Antibody replacements against Enterocin A immunity protein

The target, Enterocin A immunity protein from Streptococcus: MSALKWFSGGKNRKKEAVRILDLLIASHAQGYNQSQHFIKVLHQYQDELQSNGTSVPLIISRINVELASVLKEGKITVTPQESDYLKQLRAVSNIRYGY

The starting antibody Fv, numbered sequentially along each chain: VH: EVQLVQSGPELKKPGASVKVSCKASGYTITDFALNWVRQAPGQGLEWMGWIITVISKPTYADDFKGRFVFSLDTSVSTAYLQISSLKAEDTAVYYCERPGDLGNWGQGTLVTVSS VL: DIQVTQSPSSLSASVGDRVTITCITSTDPGSVINWYQQKPGKVPKLLISGNTILLPGVPSRFSGSGSGTDFTLTISSLQPEDVATYYCLQIYANGNTFGQGTKVEIK

Predicted complex (target, then binder):
Amino acid sequence: MSALKWFSGGKNRKKEAVRILDLLIASHAQGYNQSQHFIKVLHQYQDELQSNGTSVPLIISRINVELASVLKEGKITVTPQESDYLKQLRAVSNIRYGY
Amino acid sequence: EVQLVQSGPELKKPGASVKVSCKASGYTITDFALNWVRQAPGQGLEWMGWIITVISKPTYADDFKGRFVFSLDTSVSTAYLQISSLKAEDTAVYYCERPGDLGNWGQGTLVTVSS
Amino acid sequence: DIQVTQSPSSLSASVGDRVTITCITSTDPGSVINWYQQKPGKVPKLLISGNTILLPGVPSRFSGSGSGTDFTLTISSLQPEDVATYYCLQIYANGNTFGQGTKVEIK
């Protein structure tokens, strides 16, 4: 995996989050133990990010908190690669808190 | 038992259209995505795209954007592949495939495009 | 364009041999690979999902490994029923791509 890169704007942060969500959806939908609830949630977040030009850092932070709960409550199994994608998504929210 | 049963072989002329069906049984069709894959005679597998059935979202490989359309009718548990403006190079076996824990493939549908 | 290079394109080995098939992807690290088996005249069959997960009913002699752009399917002890063409499928956000296949035969 590439080293975490410094991000300098909401537009770049949005693009990276949407890309990571695409990877999660694609990997999970093709994977061994699927959760349709997880796919729906990922897709809804993706739609929210793409339709919103402001508050992107807050949306990403909320998404990361909600995904943790979705995985735990749904007892959703993710692959090691999907776990790494989730880690990358958290890293996007941790770069440049909106002050 | 999980099954994907596809429609029968088609013989078509260039410029015609064809619609291949893929009927799912033994599970709810929205529980898994469906891939579409083709295999020209004597050739390897070619991924055409997929439909994420729970959200009704098709995605197409670059070479299959335009003439190829995936659709879903959940009321009859059936996915469809429509190919318009058929070309001779579209001659292939077309598969629907359910990824996931059982890895099920349809039996394939031979589409032959010949003048 | 996304490229997936499978090697070798064909191989011939004896029963009991260890067989290794490699799949190299042209995209950035983080690719996920599925492995498929297609016996002559049959529909393909998923063997390994998500790089390493064996599907139910797949013999334990099959294993998948790798990360980034370099992935491997291993048959630890080749059996007569393993004669087939093997395909990797790269899974990526913008689409998936099959390798060209590896034909495995018994000497």

Every structure and effect described here comes from computation rather than measurement.

Round 1. Heavy-chain D31 makes a backbone hydrogen bond to target Q36, and light-chain I91 packs against target A26 and Q30. Is heavy-chain D31E + light-chain I91L predicted to improve binding, or is it a liability? Result: Neither; it's neutral, and the starting design stays. E31 keeps the bond, while L91 only grazes Q30. The pose shifts, and a new salt bridge from heavy-chain K57 to target D22 may help offset lost hydrogen bonds to Q30 and Y85.

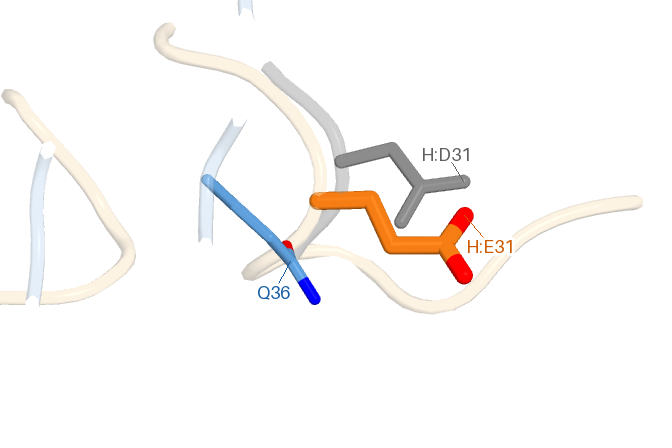
Heavy-chain D31E near target Q36, with the old side chain gray, the new one orange and target residues blue. These views use one predicted model apiece and draw its polar contacts as dashes; the discussion ignores those that don't recur across predictions.

Round 2. In CDR-L1, D28 has no steady contact and S31 brushes target Q81 and Y85. In what direction, if any, would light-chain D28E + S31D move predicted binding? Result: It stays put, and neither replacement is kept. E28 finds no lasting partner and D31 only brushes Q81, so both probably matter little in this pose.

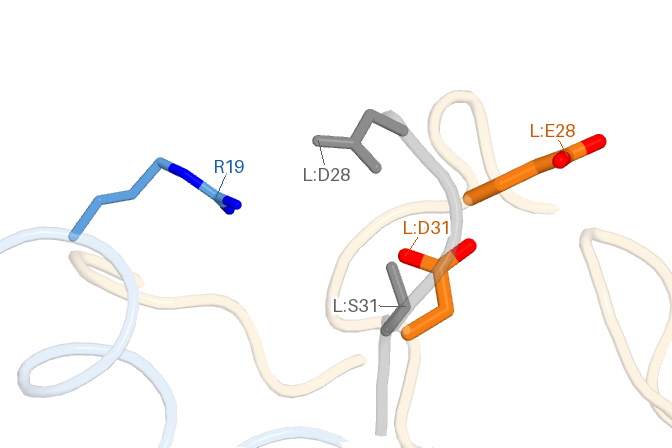
Light-chain D28E + S31D, with target R19.

Round 3. Light-chain V32 rests against target Q81 and Y85, and I91 against A26 and Q30. Is light-chain V32W + I91S predicted to bind better, worse or the same as the best design so far? Result: Far worse. No reliable pose emerges. Tryptophan may crowd a space suited to valine, or serine may give up needed nonpolar contact.

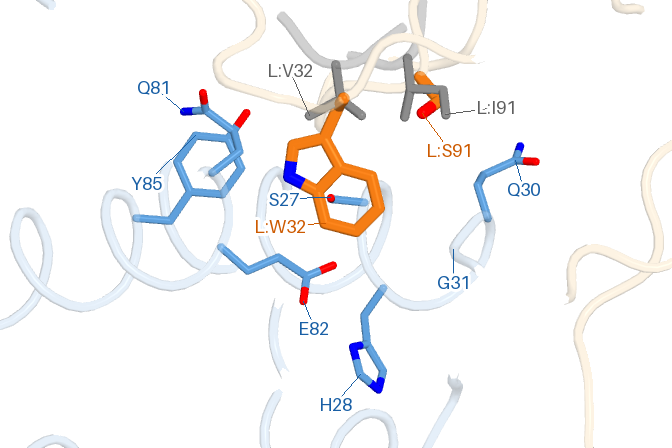
Light-chain V32W + I91S laid onto the earlier pose, near target Q30, Q81 and Y85.

Round 4. Heavy-chain D101, in CDR-H3, skims target Y32, while light-chain I91 lies against A26 and Q30. True or false: heavy-chain D101S + light-chain I91A would boost predicted affinity. Result: False; it goes down, and the pose is uncertain. Shrinking I91 is again a suspect, though it was not changed alone.

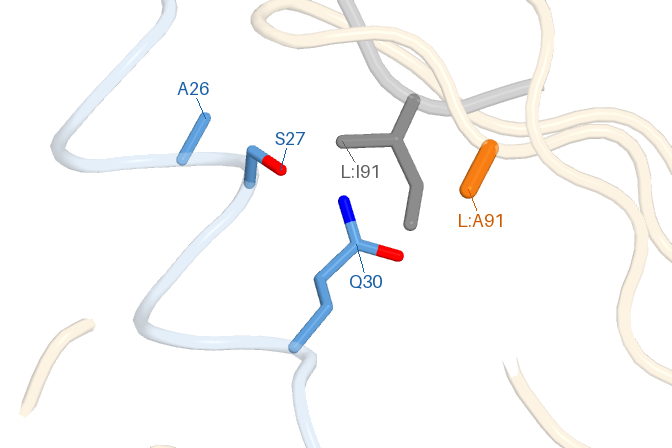
Light-chain I91A, with target A26, S27 and Q30.

Round 5. Heavy-chain D101 has only its faint contact with target Y32, and the backbone of light-chain G30 bonds to target Y85. Does heavy-chain D101Y + light-chain G30I help or hurt predicted binding? Result: Neither, so it is set aside. Y101 packs against Y32 and bonds to it backbone to backbone, and heavy-chain P99 gains a backbone bond to target Q34. I30 loses the Y85 bond, so gains and losses may cancel.

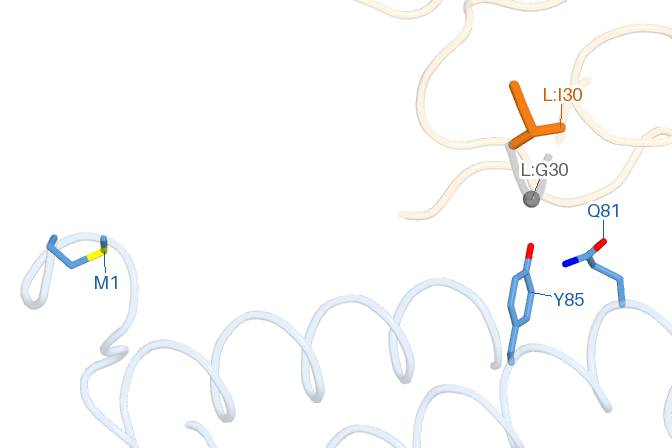
Light-chain G30I, with target M1, Q81 and Y85.

Round 6. Framework residue S49 of the light chain lightly touches target Q30, G31 and Y32. Which way, if any, does light-chain S49G move predicted binding? Result: Downward, with no dependable pose. This lone replacement shows that a faintly touching residue can matter, perhaps because serine steadies the local structure.

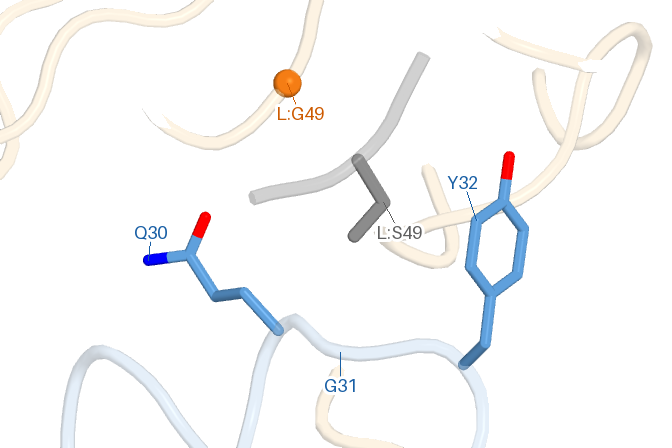
Light-chain S49G, with target Q30, G31 and Y32.

Round 7. Heavy-chain I55 leans on target H43, and light-chain V32 on Q81 and Y85. Is heavy-chain I55T + light-chain V32Y predicted to be better, worse or the same? Result: Far worse, and the model cannot place the antibody with confidence. Both variants with an aromatic at light-chain 32 have fared badly, suggesting limited room, though the more polar T55 could share the blame.

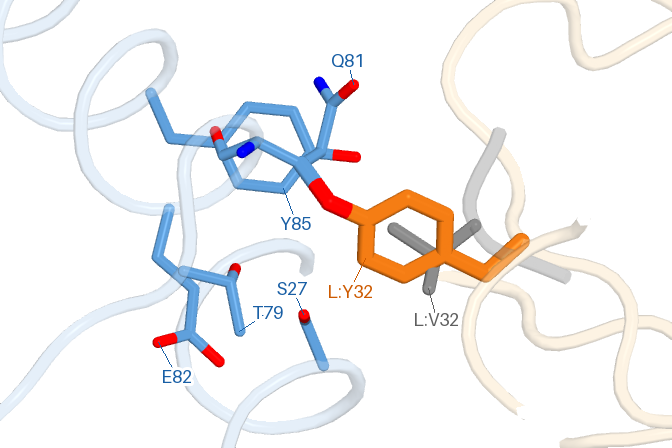
Light-chain V32Y, with target Q81, E82 and Y85.

Round 8. Heavy-chain D101 still just skims target Y32. True or false: heavy-chain D101G would raise predicted affinity. Result: True, and this becomes the best design so far. G101 lightly touches target G31 and Y32, and heavy-chain P99 gains a backbone hydrogen bond to Q34. Shedding a charged side chain and freeing the backbone may let CDR-H3 settle against this target loop.

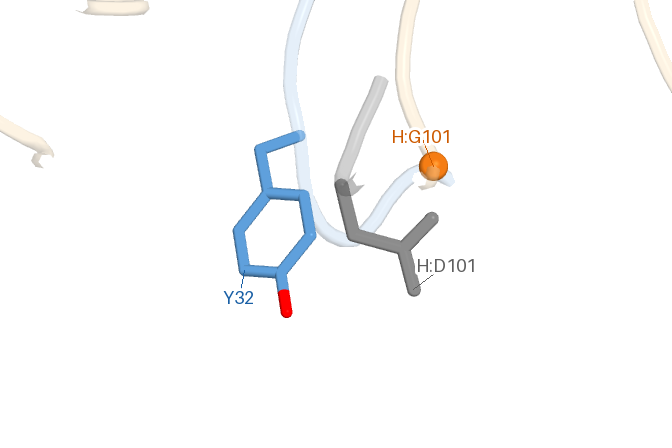
Heavy-chain D101G beside target Y32.

Round 9. Heavy-chain A33 brushes target A29 and Q34, and light-chain N96 brushes Q30. Is heavy-chain A33H + light-chain N96L a predicted improvement or a liability? Result: An improvement, and both are carried forward. H33 packs against A29 and hydrogen-bonds to target H43, while L96 packs against Q30. Both turn glancing contacts into firmer ones, which probably outweighs losses such as the bond from heavy-chain D31 to target Q36.

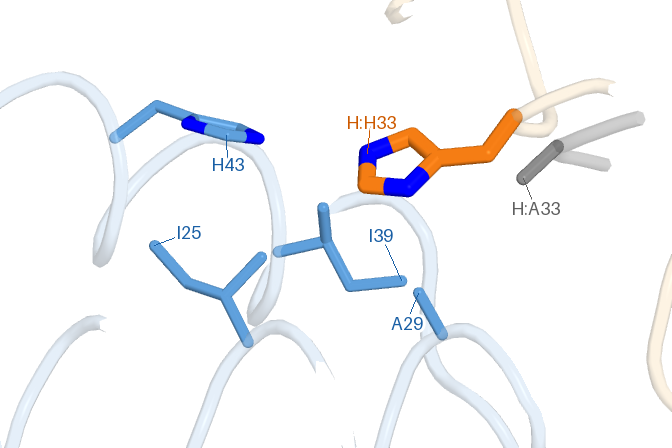
Heavy-chain A33H, with target I25, A29, I39 and H43.

Round 10. Heavy-chain H33 now meets target A29 and H43, while light-chain N94 has no steady partner. Where would heavy-chain H33S + light-chain N94R take predicted binding? Result: Upward, giving a new best design so far. S33 bonds to target Q34 through its backbone and also to Q36; R94 only grazes target D22. Heavy-chain W50 gains packing on target I25 and A29, and I52 on I39. A small polar residue may allow a closer fit, although arginine's charge could also help.

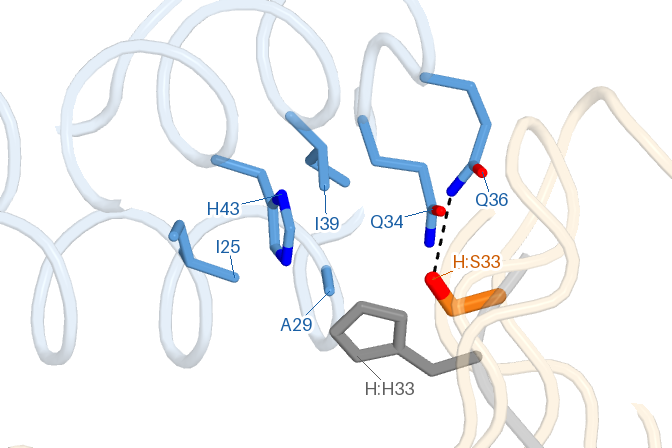
Heavy-chain H33S, with target A29, Q34, Q36 and H43.

Round 11. Heavy-chain F32 packs against target Q34, and G101 skims Y32. Is heavy-chain F32M + G101R predicted to bind better, worse or the same? Result: Worse. M32 keeps the Q34 contact, and R101 adds packing and a backbone bond with Y32. However, heavy-chain S33 loses both its bonds and I52 leaves target I39, apparently a poor exchange.

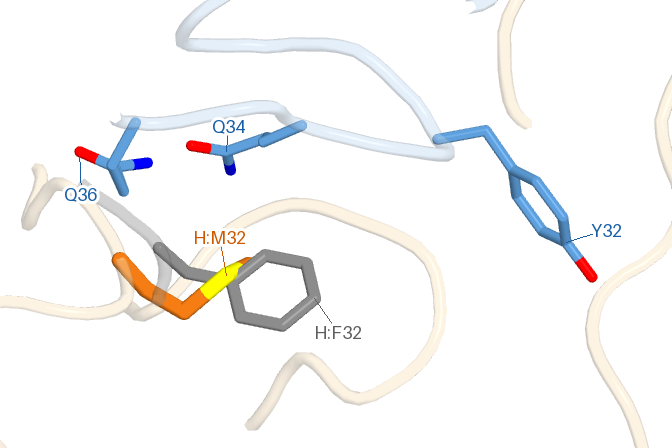
Heavy-chain F32M, with target Y32, Q34 and Q36.

Round 12. Heavy-chain G101 lightly touches target Y32, as light-chain P29 does R19. True or false: heavy-chain G101S + light-chain P29Y would boost predicted affinity. Result: False; it falls. S101 packs against Y32 and Y29 grazes target L23, but the salt bridge from light-chain D28 to R19 and the bond from heavy-chain T53 to Q36 disappear. Losing glycine's flexibility or proline's rigidity could reshape either loop.

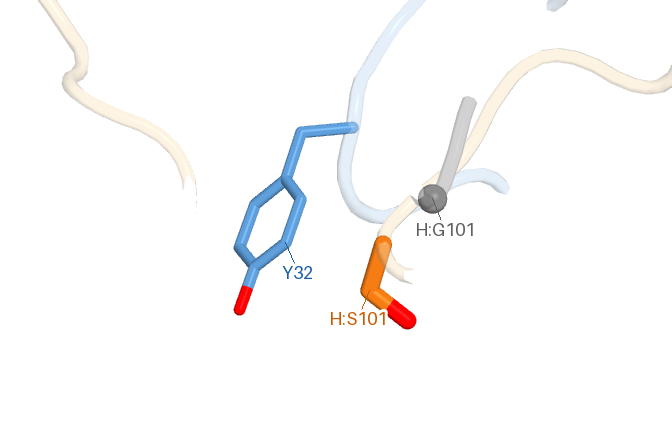
Heavy-chain G101S beside target Y32.

Round 13. Light-chain G30 bonds through its backbone to target Y85, and light-chain I53 brushes T79. Does light-chain G30Q + I53T help predicted binding or harm it? Result: Neither, and the best design so far stands. Q30 on the light chain keeps the Y85 bond and adds one to target Q88, while T53 loses contact. An extra hydrogen bond may earn little when water can serve as the partner instead.

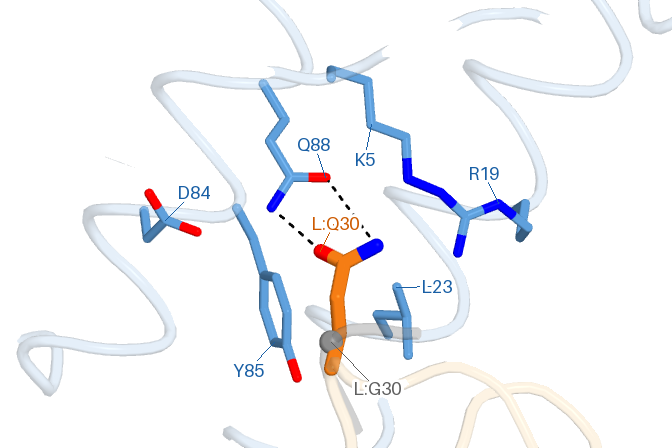
Light-chain G30Q, with target D84, Y85 and Q88.

Round 14. Heavy-chain D31 now only grazes target Q34 and Q36, while N35 hydrogen-bonds to target Q30. In what direction, if any, would heavy-chain D31N + N35A move predicted binding? Result: Steeply downward. N31 makes the same light contacts, but A35 cannot bond to Q30, and the salt bridge to target R19 also goes. Leaving Q30 without this polar partner is the likelier cause, though round 1 lost that bond without a net penalty.

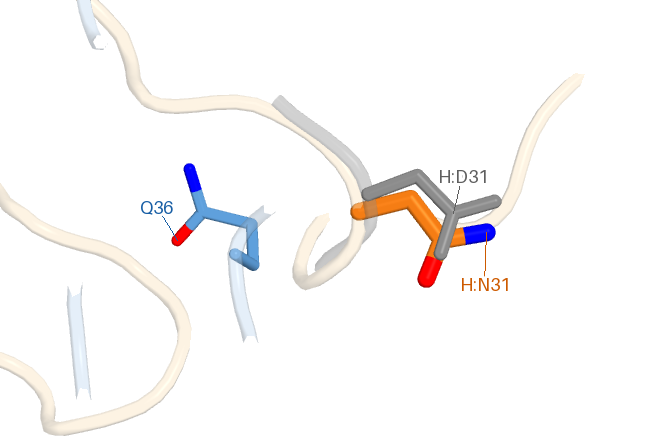
Heavy-chain D31N near target Q36.

Round 15. Light-chain S31 brushes target Y85, and I91 packs against A26 and Q30. Is light-chain S31Y + I91T better, worse or the same for predicted binding? Result: Far worse. Neither new residue holds a contact, the pose shifts, and heavy-chain W50 and I52 leave target I25 and I39. Every variant with a smaller residue at 91 has declined, suggesting a need for nonpolar bulk, though each carried another replacement.

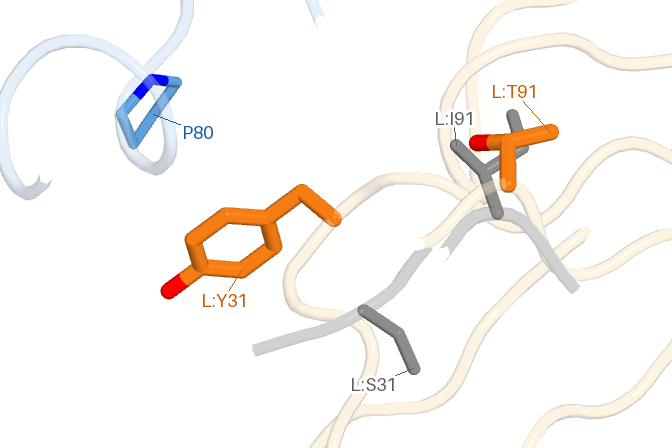
Light-chain S31Y + I91T, with the old binder laid onto the new pose and target P80 drawn.

Round 16. Heavy-chain D31 grazes target Q34 and Q36, and I55 lies against K40 and H43. True or false: heavy-chain D31Q + I55V would raise predicted affinity. Result: False; it drops. Q31 gains a backbone bond to Q36, but the shorter V55 keeps only H43. As in round 11, the heavy-chain S33 bonds and the packing on target I39 vanish, which may explain the decline.

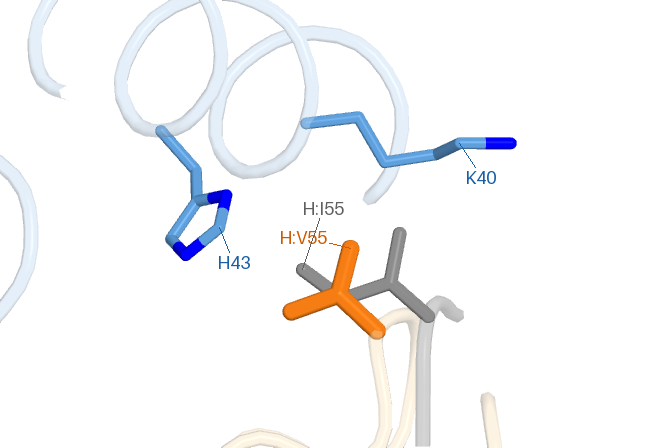
Heavy-chain I55V, with target K40 and H43.

Round 17. Heavy-chain S33 bonds to target Q34 and Q36, and light-chain S49 skims Q30, G31 and Y32. Is heavy-chain S33D + light-chain S49R a predicted gain or a liability? Result: A severe liability, with no trustworthy pose. Both put a larger, charged group where serine sat, so crowding or buried charge are plausible causes.

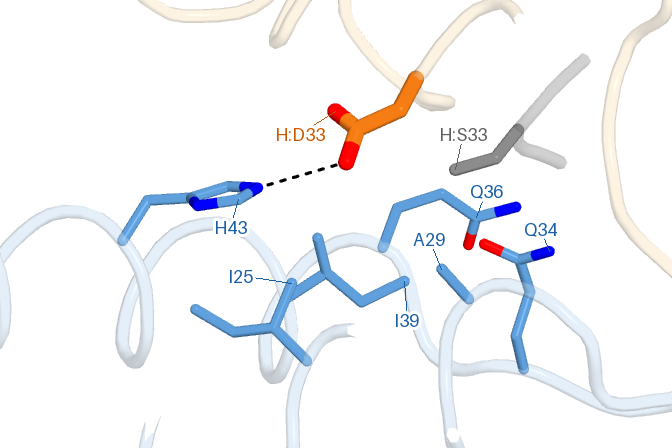
Heavy-chain S33D, with target A29, Q34, Q36 and I39.

Round 18. Heavy-chain I52 packs against target I39, and light-chain A93 against L23. Which way, if any, would heavy-chain I52Y + light-chain A93S move predicted binding? Result: Far downward. S93 keeps L23 and adds target D22, but Y52 moves to H43, and heavy-chain S33 and T53 lose hydrogen bonds around target Q34 and Q36. The bulky ring may pry this polar patch apart.

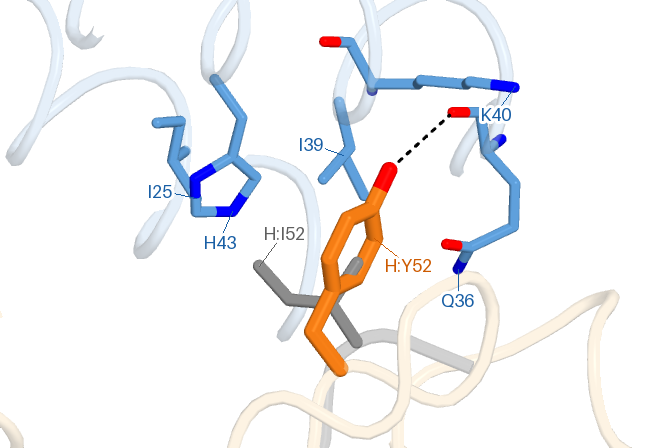
Heavy-chain I52Y, with target Q36, I39 and H43.

The best design overall comes from round 10 and carries heavy-chain A33S + D101G and light-chain N94R + N96L. It is predicted to bind far better than the start, with moderate confidence in the modelled interface.

Its sequence: VH: EVQLVQSGPELKKPGASVKVSCKASGYTITDFSLNWVRQAPGQGLEWMGWIITVISKPTYADDFKGRFVFSLDTSVSTAYLQISSLKAEDTAVYYCERPGGLGNWGQGTLVTVSS VL: DIQVTQSPSSLSASVGDRVTITCITSTDPGSVINWYQQKPGKVPKLLISGNTILLPGVPSRFSGSGSGTDFTLTISSLQPEDVATYYCLQIYARGLTFGQGTKVEIK

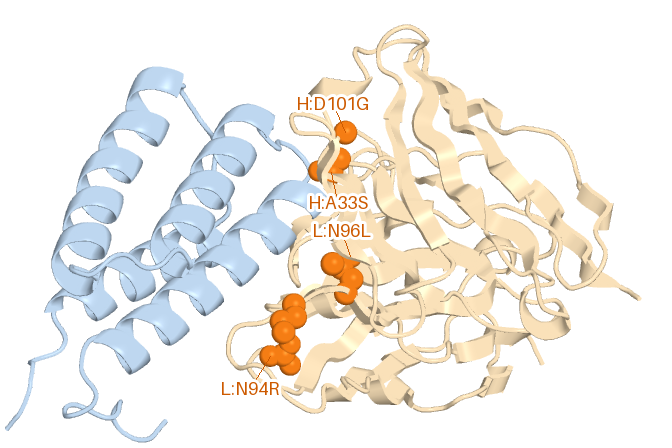
The final complex, with the target pale blue, the binder pale orange and side chains that differ from the start as orange spheres.

What does this target want from a binder? The predictions favor nonpolar packing along its helices: heavy-chain W50 on target I25, A26 and A29, heavy-chain I52 on I39 and I55 on K40 and H43, and light-chain I91 and L96 around Q30. They also favor compact polar partners for the target's glutamines, with heavy-chain N35 at Q30, S33 at Q34 and Q36, and T53 at Q36. Glycine suits heavy-chain 101 beside the target's Y32 loop, while light-chain D28 supplies an acid for R19.

They argue against shrinking light-chain I91, replacing light-chain S49, placing aromatics at light-chain 32 or heavy-chain 52, and putting an acid at heavy-chain 33. Apart from S49G, these warnings rest on paired replacements and remain inferences. New contacts tend not to pay when they cost the heavy-chain S33 bonds and the packing on target I39.